Side-chain swaps in a nanobody designed against a Rhodococcus antitoxin-like protein

The target is an antitoxin Xre/MbcA/ParS-like toxin-binding domain-containing protein from Rhodococcus, possibly a single domain of it: MLYPNHPDADLRLKALREKVSLIRLPRGLNWEYPAFQFDIAARAVIPIAAYANVDLKAETDPWGALAWWETPIRIAGAQTPLELLARGQLTTRLVDILTAMRRQAM

The starting binder is a 118-residue nanobody: QVQLVESGGGLVQAGGSLRLSCAASGSISSINFTGWYRQAPGKERELVAAITRSGLYTYYADSVKGRFTISRDNAKNTVYLQMNSLKPEDTAVYYCAAGRGLSRMDYWGQGTQVTVSS

The predicted pose of the binder on its target:
Amino acid sequence: MLYPNHPDADLRLKALREKVSLIRLPRGLNWEYPAFQFDIAARAVIPIAAYANVDLKAETDPWGALAWWETPIRIAGAQTPLELLARGQLTTRLVDILTAMRRQAM
Amino acid sequence: QVQLVESGGGLVQAGGSLRLSCAASGSISSINFTGWYRQAPGKERELVAAITRSGLYTYYADSVKGRFTISRDNAKNTVYLQMNSLKPEDTAVYYCAAGRGLSRMDYWGQGTQVTVSS
């Protein structure tokens, strides 16, 4: 094993200052920021993750947004958006399709 | 359709421990959250703990943080609630629930009684 993948406080503060849409989960007096949203080496939020999180309303419904990220996609061979993100295969077009499908199911 | 079967409830002295299990079967690919609710007589049912499909993210009610641990074994399609340092206030029927959202639990078990004596 290698390095902890948790974004540091400076990266989290930068993202909040720039009003980037992020999932954050309450942990007592603090917040947990799921690490998949960040490129830790580049010290930046991953742009396609921020893009998807806007449509998912991640600030107000973080658990619903997480559910989307973990849901297998039938048309992508049961891969999840998280798996596609990790492979560099999650595009704005695919996010738009998937979030539109989610709204129709609601 | 999903079936949830709880086990592990019982009578225990204050300060003791119990481990609840919830085995899921059926069309579980549609489940994003599995968790435990509890209901004491005369009270509203409350969400105690929940865990995501991946097992990476968990929710706990403030009243149980530090004492209860939710976990899952995806090979067995089973979710566990380890309950330590039990208090009489934890006495309730505990229900396993599963669904697409943390506030949208579509499937429910029949419940298992947990009784904590002083």

Residues are numbered sequentially along each chain, without an antibody scheme. All structures here are modeled, so every effect on binding is a prediction rather than a measurement.

The site centers on a helical stretch of the target carrying Trp63, Leu66, Ala67 and Glu70, flanked by loop residues Pro34, Thr71 and Pro72 and strand residues Leu25, Arg27 and Glu32. The binder meets it with all three complementarity-determining loops, CDR1 to CDR3. Each mutant is built from and compared with the reference, the best design so far. Swaps always refer to binder residues.

The outcome of swapping Thr52 to Lys and Tyr57 to Leu, both in CDR2, is a large predicted loss of binding. In the reference, Thr52 grazes target Trp63 and Glu70, while Tyr57 rests against target Leu25, Glu32, Pro34, Trp63 and Leu66. The mutant has no reliable pose. Leucine may cover too little of that broad patch, or lysine may be too long.

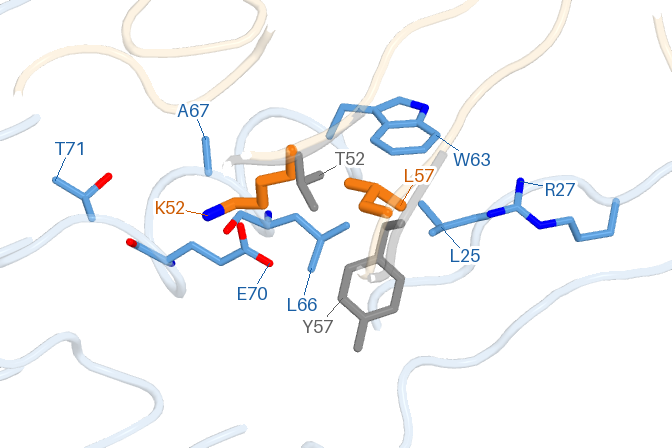
Tyr57 to Leu and Thr52 to Lys on the reference pose near target Leu25, Trp63 and Glu70, with old side chains gray, new ones orange and target residues blue. These views use one predicted model apiece and draw its polar contacts as dashes; a bond that most other predictions lack is treated as absent in the text.

Binding after Thr52 to Pro and Arg53 to Asn is predicted to be far worse than that of the reference. Arg53 lies against target Pro72 and forms hydrogen bonds with Glu70, one through its own backbone. The model cannot place the mutant with confidence. Asparagine lacks arginine's reach, and proline could distort the adjoining backbone.

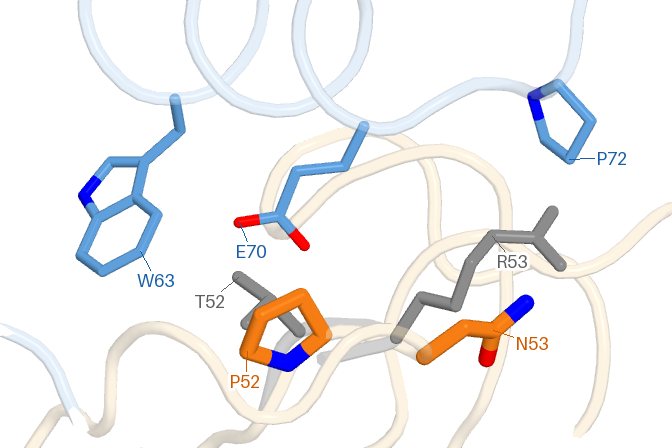
Arg53 to Asn and Thr52 to Pro, with target Trp63, Glu70 and Pro72.

From what the model says, Tyr57 to Ile with Arg100 to Met likely diminishes binding greatly, leaving no dependable pose. Arg100, in CDR3, only brushes target Ala67. Losing the flat, extensively packed tyrosine ring is therefore the likelier cause, although the two swaps are not separated.

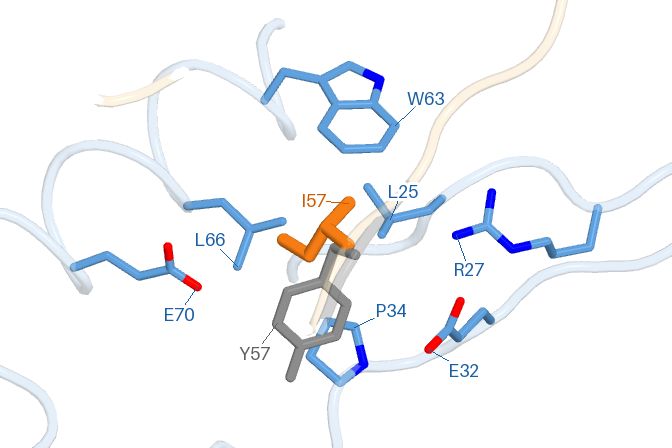
Tyr57 to Ile on the reference pose, with target Leu25, Pro34, Trp63 and Leu66.

Ser54 to Asp with Leu102 to Arg gives a steep fall in predicted binding, and the pose becomes uncertain. Ser54 hydrogen-bonds to target Glu70 through both backbone and side chain, so aspartate would put one acid beside another. In CDR3, arginine would replace the nonpolar contact of Leu102 with target Trp63 by a charged group.

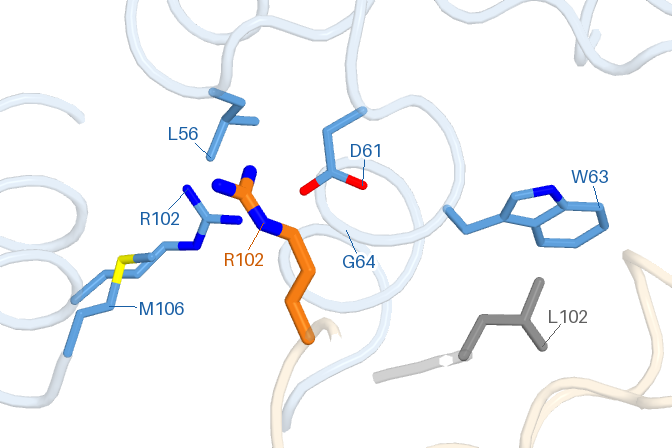
Binder Leu102 to Arg on the reference pose, with target Asp61, Trp63 and Arg102.

With Asn32 to Leu, Tyr57 to Leu and Thr58 to Leu, expected binding is far below that of the reference. Asn32, in CDR1, touches target Ala67 and hydrogen-bonds to Thr71, a bond that a leucine side chain cannot make. Thr58 binds target Arg27 through its backbone. No credible complex emerges, and the Tyr57 ring is also gone, so the cause cannot be assigned.

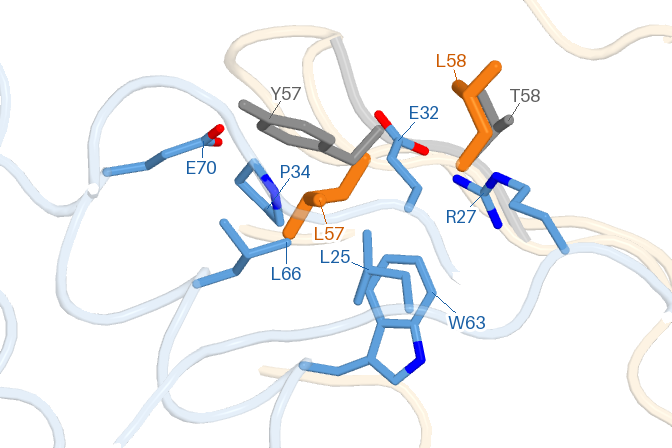
Tyr57 to Leu and Thr58 to Leu on the reference pose, with target Arg27, Pro34 and Trp63.

The model indicates that Tyr57 to Trp with Leu102 to Arg likely weakens binding sharply. Tryptophan is aromatic but may be too wide for the space beside target Pro34 and Leu66. The pose is unresolved, and the arginine beside target Trp63, shared with an earlier unfavorable mutant, could equally be responsible.

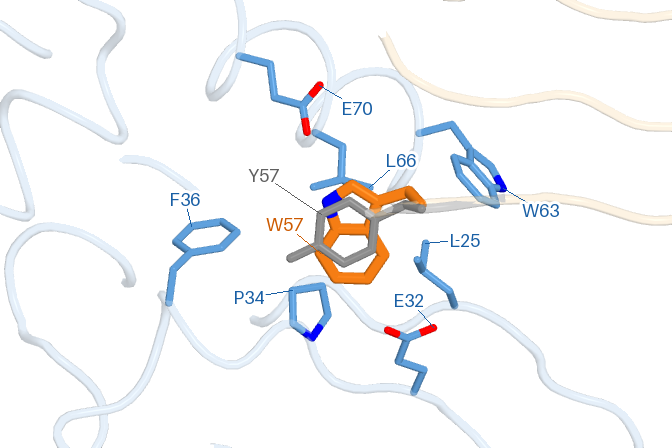
Tyr57 to Trp on the reference pose, with target Pro34, Phe36, Trp63 and Leu66.

The outcome of Ser54 to Pro, Tyr57 to Glu and Tyr59 to Phe is a large loss of modeled binding, with no trustworthy pose. Proline has neither a hydroxyl nor a backbone NH to offer target Glu70. Glutamate would bring charge to a mostly nonpolar patch bordered by target Glu32. Phenylalanine, which keeps the ring that Tyr59 lays against target Trp63, seems the mildest change.

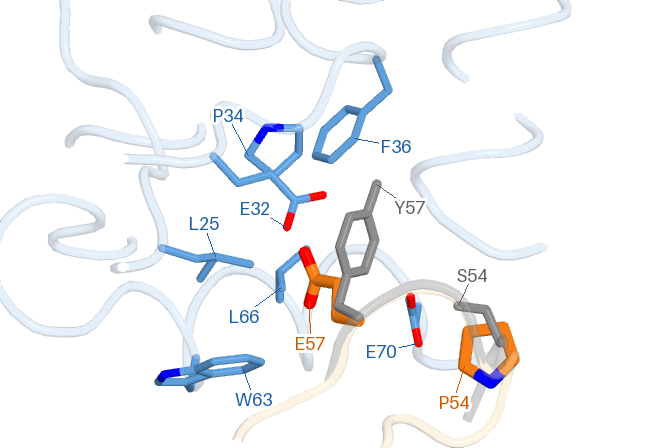
Tyr57 to Glu and Ser54 to Pro on the reference pose, with target Glu32, Leu66 and Glu70.

Binding after Thr58 to Ile and Tyr59 to Leu is computed to be much worse than that of the reference. The mutant finds no firm placement, and the old contacts do not readily explain why. The bond from Thr58 to target Arg27 uses the backbone, and leucine could in principle still touch target Trp63.

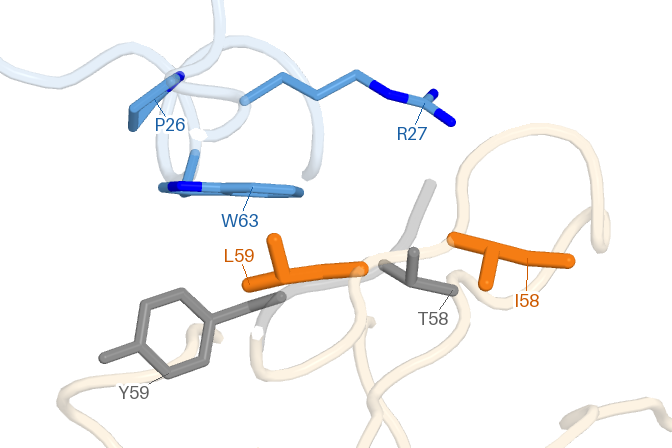
Tyr59 to Leu and Thr58 to Ile, with target Pro26, Arg27 and Trp63.

According to the model, Thr52 to Ser with Gly101 to Arg likely enhances binding. Where threonine only skims the target, the smaller Ser52 hydrogen-bonds to Glu70. Arg101 lightly touches target Met106 from a CDR3 position that had no steady contact, while Tyr57 loses its packing on target Glu32 and Trp63. Either swap may account for the gain, and both pass into the new reference.

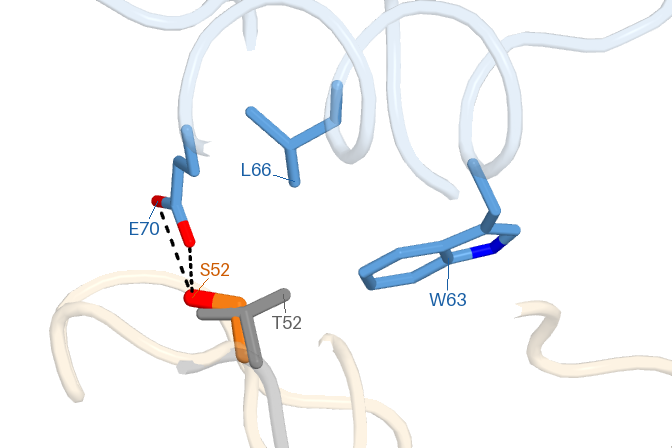
Thr52 to Ser, with target Trp63, Leu66 and Glu70.

Ser52 to Leu, Ser54 to Leu and Leu102 to Asp together produce a large predicted loss and no convincing pose. Two small hydroxyls bonded to target Glu70 become bulky nonpolar groups, which probably crowd the carboxylate. Aspartate is also a poor chemical match for the target Trp63 ring.

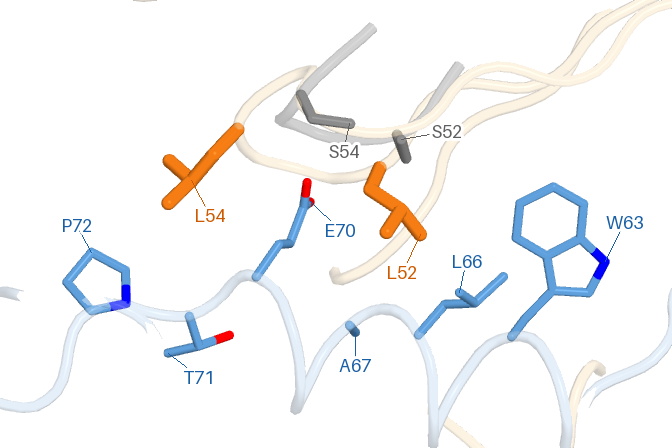
Ser52 to Leu and Ser54 to Leu, with target Leu66, Glu70 and Pro72.

After Asn32 to Tyr, Arg101 to Ser and Ser103 to Phe, predicted binding falls far short of the reference, and the binder's position is ill defined. Tyrosine may be too large to preserve the Asn32 hydrogen bond to target Thr71. Serine gives up the reach and charge of Arg101, and phenylalanine adds bulk where Ser103 has no lasting contact.

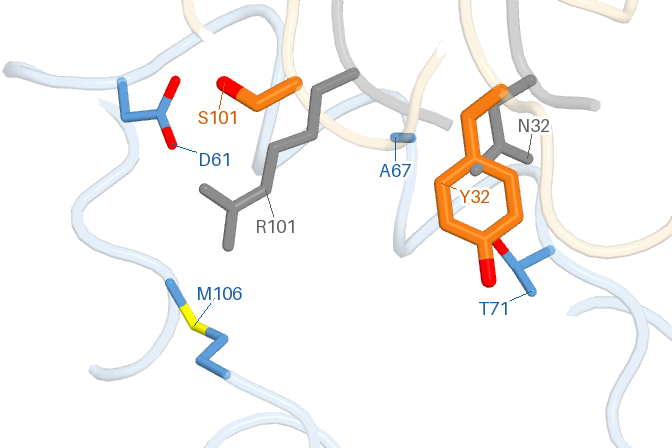
Asn32 to Tyr and Arg101 to Ser, with target Asp61, Ala67, Thr71 and Met106.

From what the model says, Tyr57 to Asn alone likely diminishes binding severely. Tyr57 in this reference packs against target Leu25, Pro34, Leu66 and Glu70, whereas the mutant has no reliable pose. This swap isolates the position, and suggests that a short polar amide cannot replace the ring's broad surface.

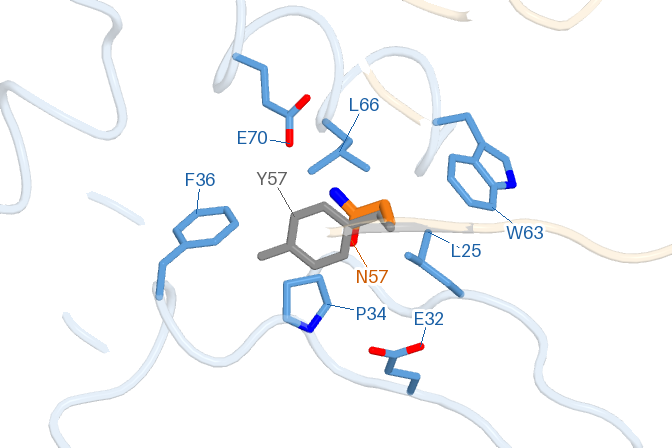
Tyr57 to Asn on the reference pose, with target Leu25, Pro34, Leu66 and Glu70.

The outcome of Thr34 to Met, Thr58 to Ser and Tyr59 to Lys is a predicted gain in binding. Position 34, in CDR1, has no steady target contact before or after. Thr58 by now only grazes target Trp63, whereas Ser58 restores the backbone bond to Arg27. Lys59 still lies against target Trp63, presumably through its hydrocarbon stem. Tyr57 regains target Glu32 and Trp63, and Arg53 adds packing on Glu70. The gain may reflect a better seated CDR2, and all three swaps are carried forward.

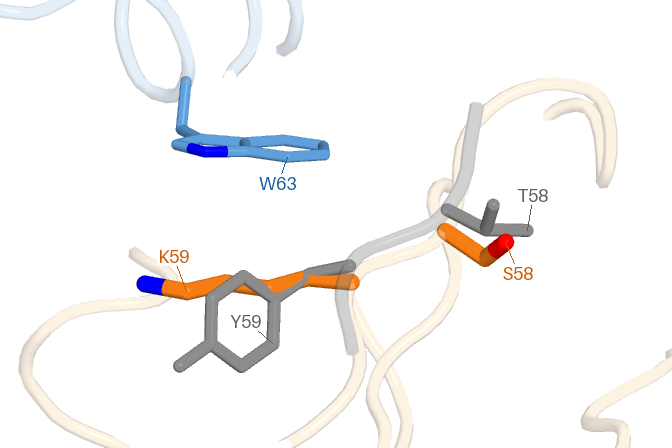
Thr58 to Ser and Tyr59 to Lys, with target Trp63.

Binding after Ser52 to Met, Ser58 to Met and Leu102 to Pro is expected to be far weaker than that of the reference. Methionine removes the Ser52 hydroxyl from target Glu70 and enlarges position 58, whose backbone holds target Arg27. Proline may bend CDR3 away from target Trp63. Without a dependable pose, these remain possibilities.

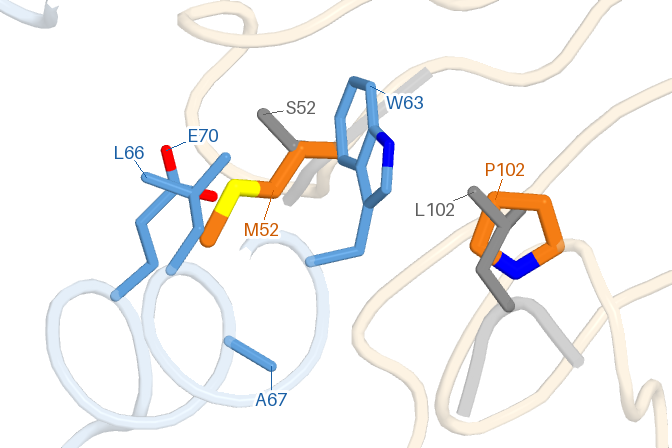
Ser52 to Met and Leu102 to Pro on the reference pose, with target Trp63 and Glu70.

In the model, Ser52 to Gly likely strengthens binding. Glycine gives up the hydrogen bond to target Glu70, retaining only a faint contact, and the pose shifts. Asn32 moves its packing from target Ala67 to Glu70, Phe33 trades target Trp63 for Leu66 and Glu70, and Arg53 loses its bond to the Glu70 backbone. Room or flexibility at position 52 apparently matters more than the hydroxyl. This mutant becomes the reference.

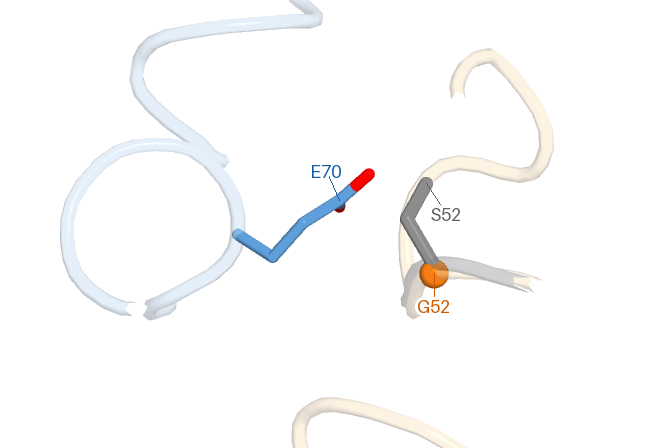
Ser52 to Gly, with the previous binder laid onto the new pose beside target Glu70.

Asn32 to Asp, Tyr57 to Arg and Leu102 to Phe result in a large computed loss of binding, with the pose undetermined. Asn32 now sits against target Glu70, which would probably repel aspartate. Tyr57 hydrogen-bonds to target Glu32 and packs on Pro34, Phe36 and Leu66. Arginine might pair with the acid but suits the nonpolar residues less well, and phenylalanine may crowd target Trp63.

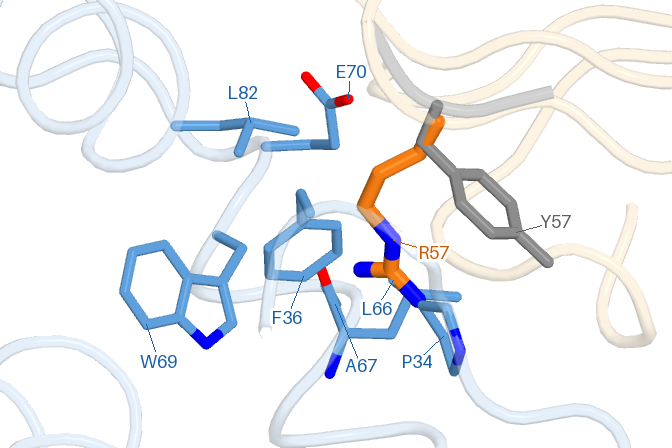
Tyr57 to Arg on the reference pose, with target Pro34, Phe36 and Leu66.

Binding after Arg53 to Ile and Tyr57 to Phe is predicted to be far poorer than that of the reference, and no secure pose is found. Isoleucine is probably too short to reproduce the packing of Arg53 on target Pro72 and Thr80. Phenylalanine keeps the ring but lacks the hydroxyl for target Glu32. Either loss could be decisive.

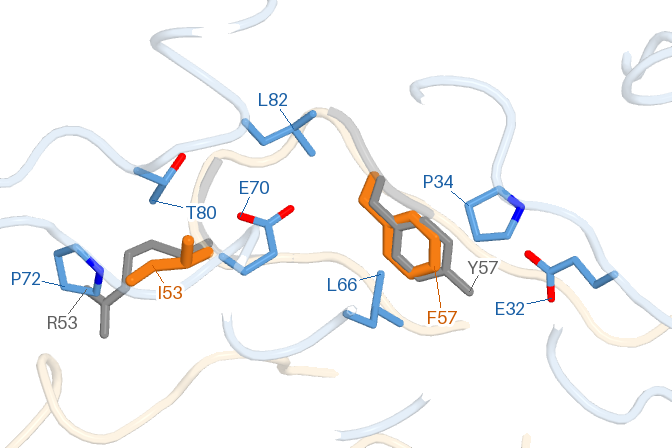
Tyr57 to Phe and Arg53 to Ile, with target Glu32, Pro72 and Thr80.

The best design overall carries Thr34 to Met, Thr52 to Gly, Thr58 to Ser, Tyr59 to Lys and Gly101 to Arg. Its predicted binding is far better than that of the start, and its interface is modeled with confidence. Its sequence is: QVQLVESGGGLVQAGGSLRLSCAASGSISSINFMGWYRQAPGKERELVAAIGRSGLYSKYADSVKGRFTISRDNAKNTVYLQMNSLKPEDTAVYYCAAGRRLSRMDYWGQGTQVTVSS

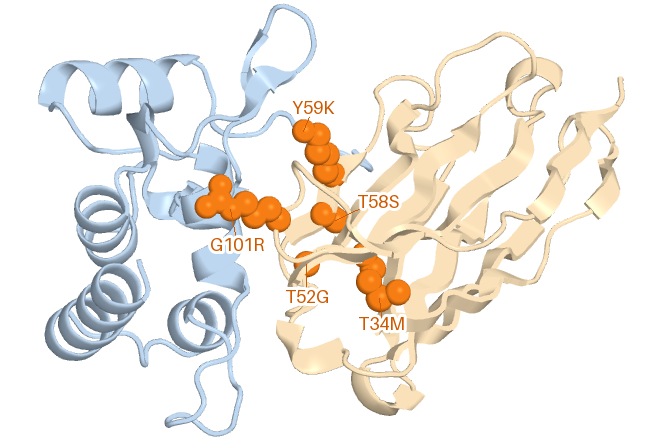
The final complex, with the target pale blue, the binder pale orange and side chains that differ from the start as orange spheres.

The predictions favor a binder anchored by CDR2. Position 57 suits tyrosine, with a ring for target Pro34, Phe36 and Leu66 and a hydroxyl for Glu32. Target Glu70 takes hydrogen bonds from Ser54 and the Arg53 backbone, while the long Arg53 side chain covers Pro72 and Thr80. Position 52 does best as glycine, and binder Leu56 supplies nonpolar contact with target Leu82 and Glu83. In CDR1, the neutral amide of Asn32 bonds to target Thr71 and the Phe33 ring covers the helix. In CDR3, Leu102 and Ser103 rest on target Trp63.

Complementary charges line the edges of the modeled interface. Binder Lys59 pairs with target Glu32, Arg101 with target Asp61, and framework Asp62 with target Arg27, which also bonds to the binder's Tyr60 backbone. Some repulsion may remain, since binder Lys59 and Lys65 lie near target Arg27, and binder Arg101 near target Arg102.

The predictions argue against replacing Tyr57, adding bulk at positions 52, 54 or 58, placing acids or prolines beside target Glu70, and putting charge at binder position 102. Only the Tyr57 warning is backed by a single swap, and the others are inferred from mutants with several changes.